# Minibinder mutations against a YokE-like PH domain-containing protein

The target is a YokE-like PH domain-containing protein from Bacillota.

Target sequence: MEEERLNVYQHVARFKNKYPLTIGWRYRKNASIVEKHLNPGEYVVYAFIAQKNNNPFNIFGSAVVALTNERILIGRKRVVFGYFLDSITPDLFNDLKILGGIIWGKVIIDTVKELVILSDISNDALPEIYSKISDYMMKMKQRFSTSDNCNHSENME

Starting binder sequence: GGEQAPLAYGALYLYLQGKISLDKLVKHWYPLVKILVRNARKRYDEIEKNTSDEVLLALVKDDREELKIFAKSPAETARILRKKFKAMKAAAAQ

Structure prediction before any mutation:
Amino acid sequence: MEEERLNVYQHVARFKNKYPLTIGWRYRKNASIVEKHLNPGEYVVYAFIAQKNNNPFNIFGSAVVALTNERILIGRKRVVFGYFLDSITPDLFNDLKILGGIIWGKVIIDTVKELVILSDISNDALPEIYSKISDYMMKMKQRFSTSDNCNHSENME
Amino acid sequence: GGEQAPLAYGALYLYLQGKISLDKLVKHWYPLVKILVRNARKRYDEIEKNTSDEVLLALVKDDREELKIFAKSPAETARILRKKFKAMKAAAAQ
């Protein structure tokens, strides 16, 4: 089957349809921010909606999180103008955790630079997101490790 | 047991479609919230027994404060639910 690659918004819409309890604001606009900043040859493999914060009383940090063939992107369009775009490359990954809440839970991406807390996600979605990001981290670390092994032997002249 | 979840989720889908009011949605969700609070407390107890991860333990501590809000008052529980469900419907309209 020749698969059609879904864009960021199409992945997000699929996620929202499957997990309607997940709270998200402006996700069409947020998906557009991520889409516009993809590098040539970069494509989305999975995307979802979350609040980028750990404050349970703040609902305005809604963002789109995308796993691409190169990195994890977190995008949010600002209300007035401008945007936030964060990038987590494979060399920054330390750990991945999930925490179920009363109704809405959290995904925690531990990185060298910061602790990224993604909240207001349906508890039902947490296992899927954990699996997607965990597999992603595994594959990307293997790719990085293989690349390092190849570089050492080139200096034998 | 398990009758609360189907009724509450069904009500959510009807609310998002504009077929029932926010008041009716909250009424169906309130009994489910009591069950979910108990389940969350049990989960946090399990986590605190089985891990020394400081980040996870700090987040559990924050979540327990949210649990206290849900446990204190039906009125406060209803207020929080209304706020969250309104946000979900507004987002669905985008």

All structures and binding outcomes here are computed predictions, not experimental measurements.

## Round 1: L81→Y

Binder L81, in helix 4, grazes target I103. L81→Y leaves a predicted binder about as good as the starting design, which remains the running best. The tyrosine makes no lasting target contact, while binder L36 picks up I103. Position 81 probably contributes little here.

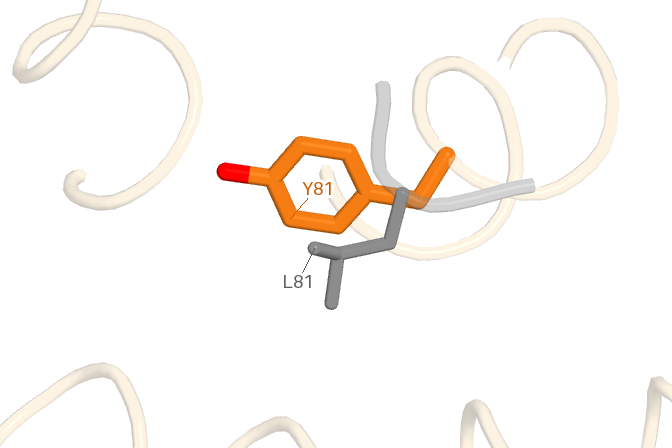
L81→Y with the old binder laid onto the new pose, the old side chain gray and the new one orange; target residues, blue in close-ups, are too distant to appear. The close-ups each come from a single predicted structure, whose polar contacts are dashed; the text goes by what most predictions agree on, which may be fewer bonds.

## Round 2: L12→I, Y44→T and L81→M

Binder L12 (helix 1) rests on target L21, and L81 grazes target I103. Binder Y44 (helix 2) packs against target L99 and hydrogen-bonds to the G100 backbone. According to the model, the combination decreases binding, and it is discarded. No reliable pose emerges. Threonine's shorter reach may matter, as may the poorer helix-forming tendency of β-branched residues, but no mutation is isolated.

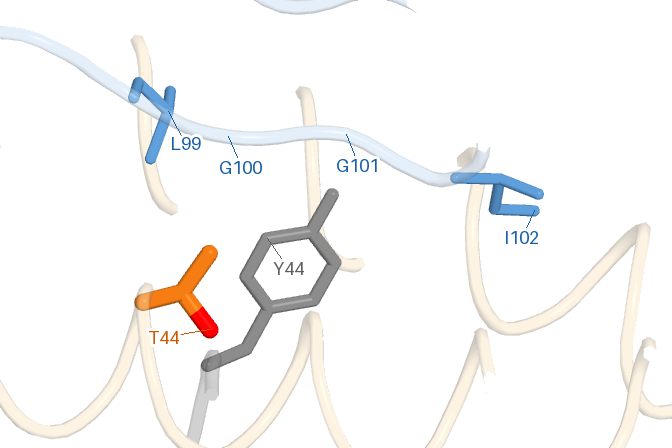
Y44→T with target L99, G100, G101 and I102.

## Round 3: Y44→N

Binder Y44, which contacts target L99 and G100, now changes alone. Predicted binding worsens sharply, and tyrosine stays. The model cannot place the variant with confidence. Asparagine, like threonine, is small and polar, and probably cannot replace the ring's hydrophobic bulk.

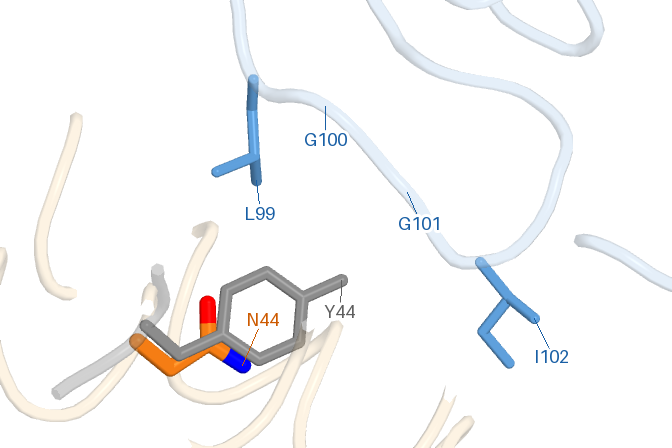
Y44→N with target L99, G100, G101 and I102.

## Round 4: R43→E

Binder R43, in helix 2, lies against target G100 and hydrogen-bonds to the backbone of G100 and G101. The R43→E variant is predicted to bind far worse and is dropped. Its pose is uncertain. Glycine loops leave backbone carbonyls accessible to arginine, whereas the shorter, negative glutamate cannot donate hydrogen bonds to them, which likely explains the loss.

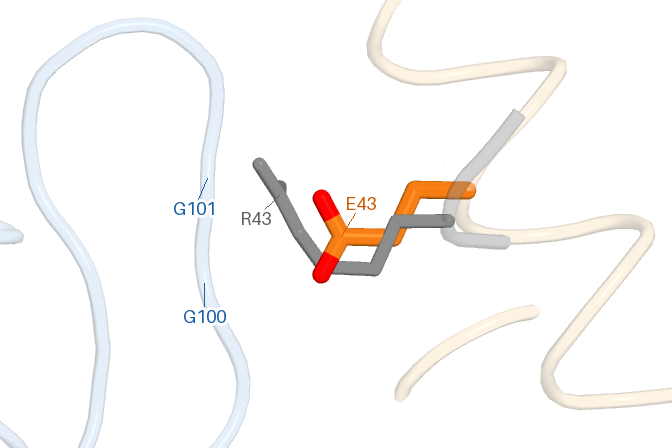
R43→E with target G100 and G101.

## Round 5: I69→Q

Binder I69, in helix 3, has no stable target contact. I69→Q yields a stronger predicted binder and becomes the running best. Glutamine makes no stable contact either. Elsewhere, binder F85 meets target W104, V37 leaves target I102, and Y44 loses its hydrogen bond to target G100. The effect appears indirect, and the contacts do not explain it.

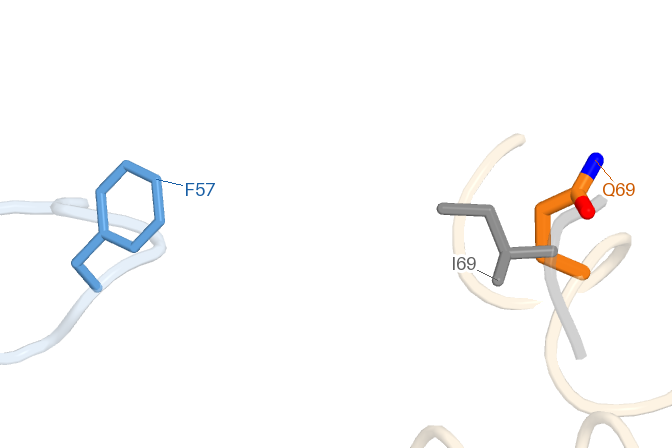
I69→Q with target F57.

## Round 6: D53→E

Binder D53, in the loop before helix 3, packs against target K97 and forms a salt bridge with it. According to the model, D53→E greatly decreases binding, so aspartate is retained. No dependable pose is found. Because the charge is unchanged, geometry is the likely cause: an extra methylene may misplace the carboxylate or disturb the loop.

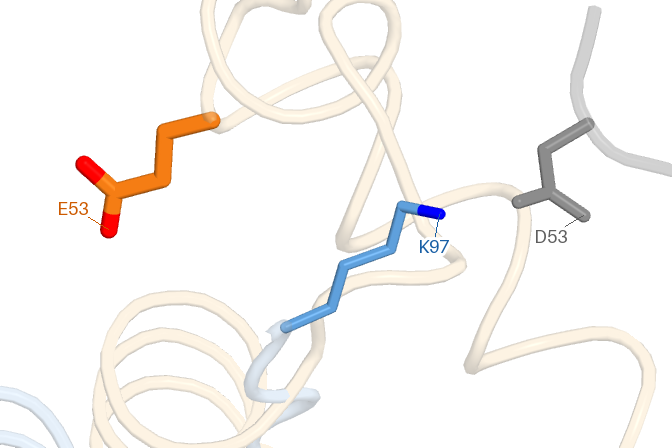
D53→E with target K97, the variant laid onto the earlier design's pose.

## Round 7: W29→F

In the running best, binder W29 (helix 2) sits against target I103. Predicted binding improves with W29→F, which is carried forward. Phenylalanine keeps that contact, although binder L67 loses target I102 and L81 loses target W104. The smaller ring may fit more easily while staying hydrophobic, but no added contact accounts for the gain.

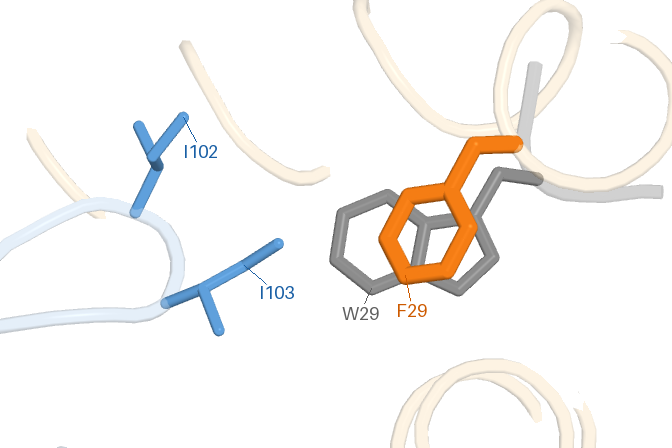
W29→F with target I102 and I103.

## Round 8: L12→F, L16→I and D53→E

In helix 1, binder L12 and L16 rest on target L21 and P20, respectively. Binder D53 pairs with target K97, close to the like-charged D95. The triple variant is predicted to bind far worse and is set aside. It has no trustworthy pose. D53→E alone caused a large loss in round 6 and may suffice here, so the helix 1 mutations cannot be judged.

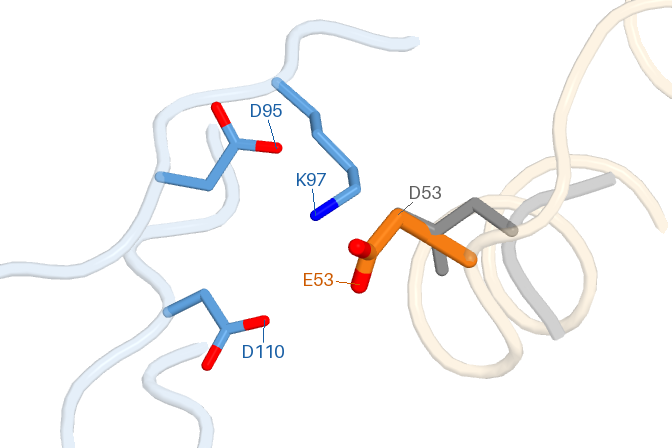
D53→E with target D95, K97 and D110, the variant laid onto the earlier design's pose.

## Round 9: L16→Q

Binder L16 packs against target P20. L16→Q gives a stronger predicted binder and joins Q69 and F29 in the running best. Glutamine only brushes target K16 and P20, while binder L36 gains target I103, and A40 and L67 gain target I102. A polar residue at this edge may let the binder settle more closely around the target's isoleucines.

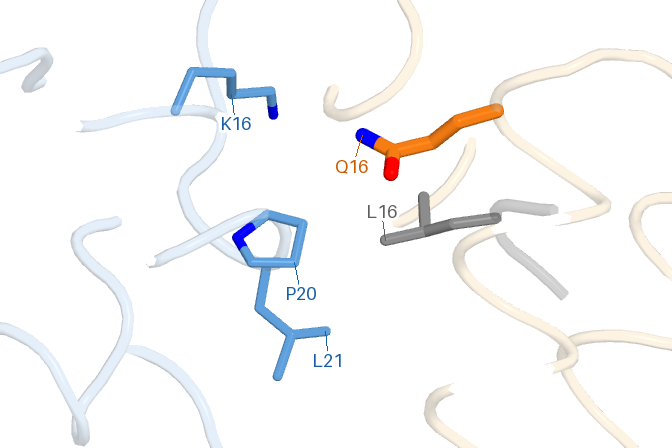
L16→Q with target K16, P20 and L21.

## Round 10: L36→R

Binder L36, in helix 2, lies against target I102 and I103. According to the model, L36→R strongly decreases binding, and leucine is kept. The variant cannot be positioned reliably. Arginine would bring a charge against hydrophobic side chains that offer it no partner, a probable source of the penalty.

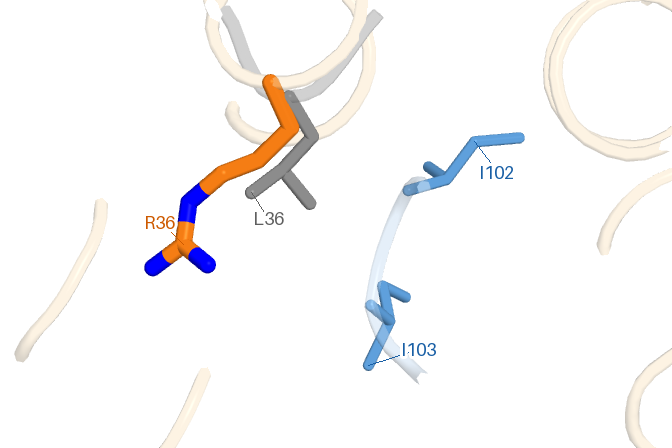
L36→R with target I102 and I103, the variant laid onto the earlier design's pose.

## Round 11: K84→V

Binder K84, in helix 4, packs against target I23 and W104 and forms a salt bridge with D120. Predicted binding falls steeply with K84→V, which is not adopted. The binding pose is unresolved. Lysine supplies both a long nonpolar stem and a charged tip, and valine probably fails because it has neither the reach nor the charge.

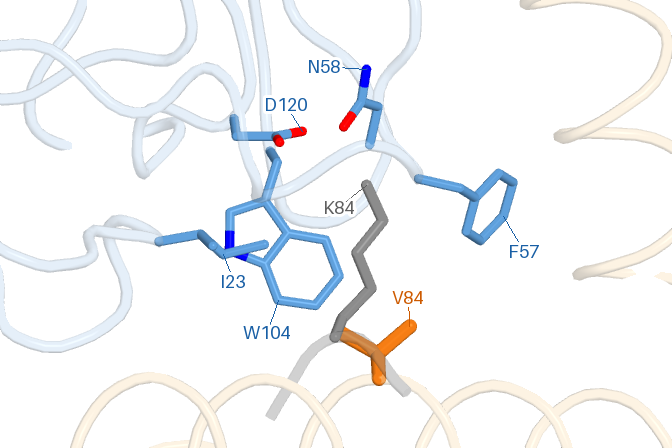
K84→V with target I23, F57, N58, W104 and D120.

## Round 12: E54→K

Binder E54, early in helix 3, makes no persistent target contact. The E54→K variant is predicted to bind far worse, leaving the running best unchanged. Lysine also stays clear of the target. Binder L12 gains target I103, Y13 gains P20 and L81 gains W104, while binder L36 loses I103 and D53 moves away from target D95. These shifts do not explain the loss. A positive charge may be unfavorable at the start of a helix, or beside the salt bridge to target K97.

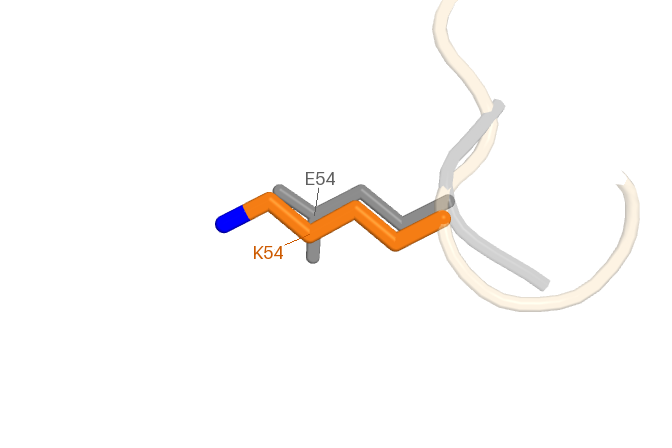
E54→K, with no target residue near enough to be drawn.

## Round 13: Q69→I

Binder Q69 has no stable target contact, and this mutation restores the starting residue. Q69→I leaves a weaker predicted binder, so glutamine stays. Yet binder I69 and I80 now pack against target F57, and binder K84 hydrogen-bonds to the target P56 backbone. The result agrees with round 5 and shows that added contacts need not improve a prediction.

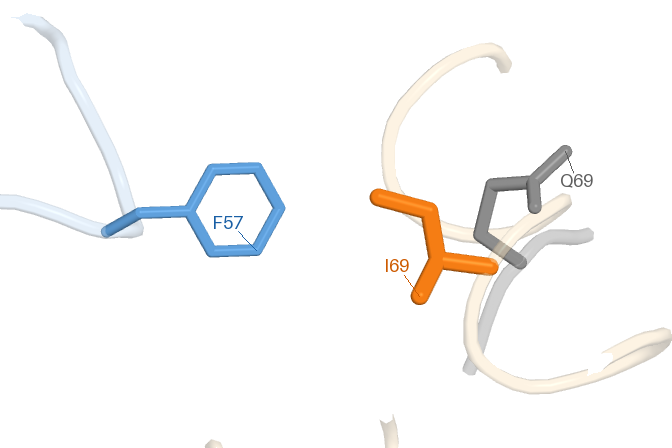
Q69→I with target F57.

## Round 14: P6→A, E66→L and Q69→I

Binder P6 (helix 1) and Q69 make no lasting target contact, and E66 (helix 3) grazes target P56. According to the model, the combination increases binding, and it becomes the running best.

L66 packs against target I102, while A6 and I69 stay off the target. Binder L59 gains target L99 and K106, and D62 hydrogen-bonds to target N54. Binder Y44 leaves target L99, and D53 moves away from target D95. Leucine plausibly extends the hydrophobic cover of I102, and alanine may steady helix 1. Since Q69→I alone was unfavorable, the gain probably involves one or both of these, but neither is tested separately.

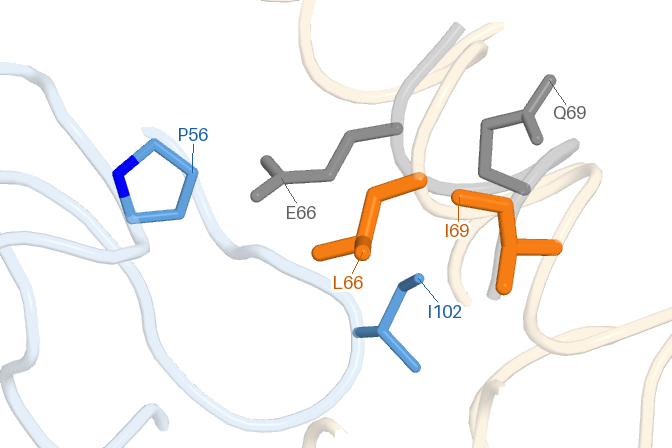
E66→L and Q69→I with target P56 and I102.

## Round 15: F70→N

Binder F70, in helix 3, packs against target I102. Predicted binding worsens greatly with F70→N, and phenylalanine is retained. Asparagine scarcely reaches I102. Binder L66 also loses that residue, though V37 gains it, and K84 loses its hydrogen bond to target P56. The small polar side chain likely opens the hydrophobic enclosure around I102.

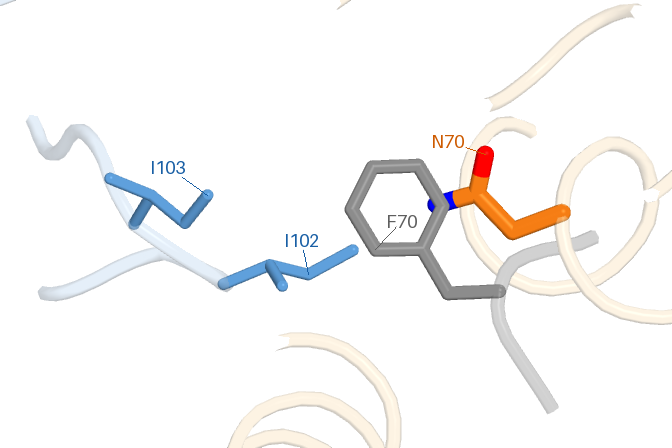
F70→N with target I102 and I103.

## The overall best design

The round 14 design is the overall best, with a confidently modelled interface and far better predicted binding than the start. It carries P6→A, L16→Q, W29→F and E66→L, with position 69 back at isoleucine.

Final binder sequence: GGEQAALAYGALYLYQQGKISLDKLVKHFYPLVKILVRNARKRYDEIEKNTSDEVLLALVKDDRELLKIFAKSPAETARILRKKFKAMKAAAAQ

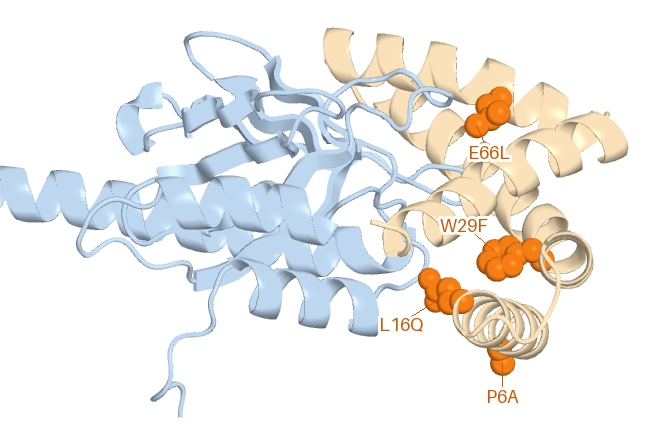
The final complex, with the target pale blue, the binder pale orange and side chains that differ from the start as orange spheres.

## What the predictions favor for this target

The predictions favor a hydrophobic enclosure around target I102, formed by binder L36, A40, L66, L67 and F70. Further nonpolar packing comes from binder Y9, L12, F29 and M88 on target L21, L59 and V60 on target L99, and L81 and F85 on target W104, though most of these positions are not tested alone.

Around this packing, the model favors polar side chains of the right length and charge: binder R43 for the target G100–G101 backbone, D53 for target K97, and K84 for target D120 and W104. Binder D63 also pairs with target K106, but is never varied. Phenylalanine is preferred to tryptophan at binder position 29, and glutamine to leucine at 16.

The changes to avoid are arginine at binder position 36, asparagine at 70, glutamate at 43 or 53, and valine at 84. The predictions also disfavor shrinking Y44 to a small polar residue or reversing the charge of E54, even though neither holds a steady target contact in the final model.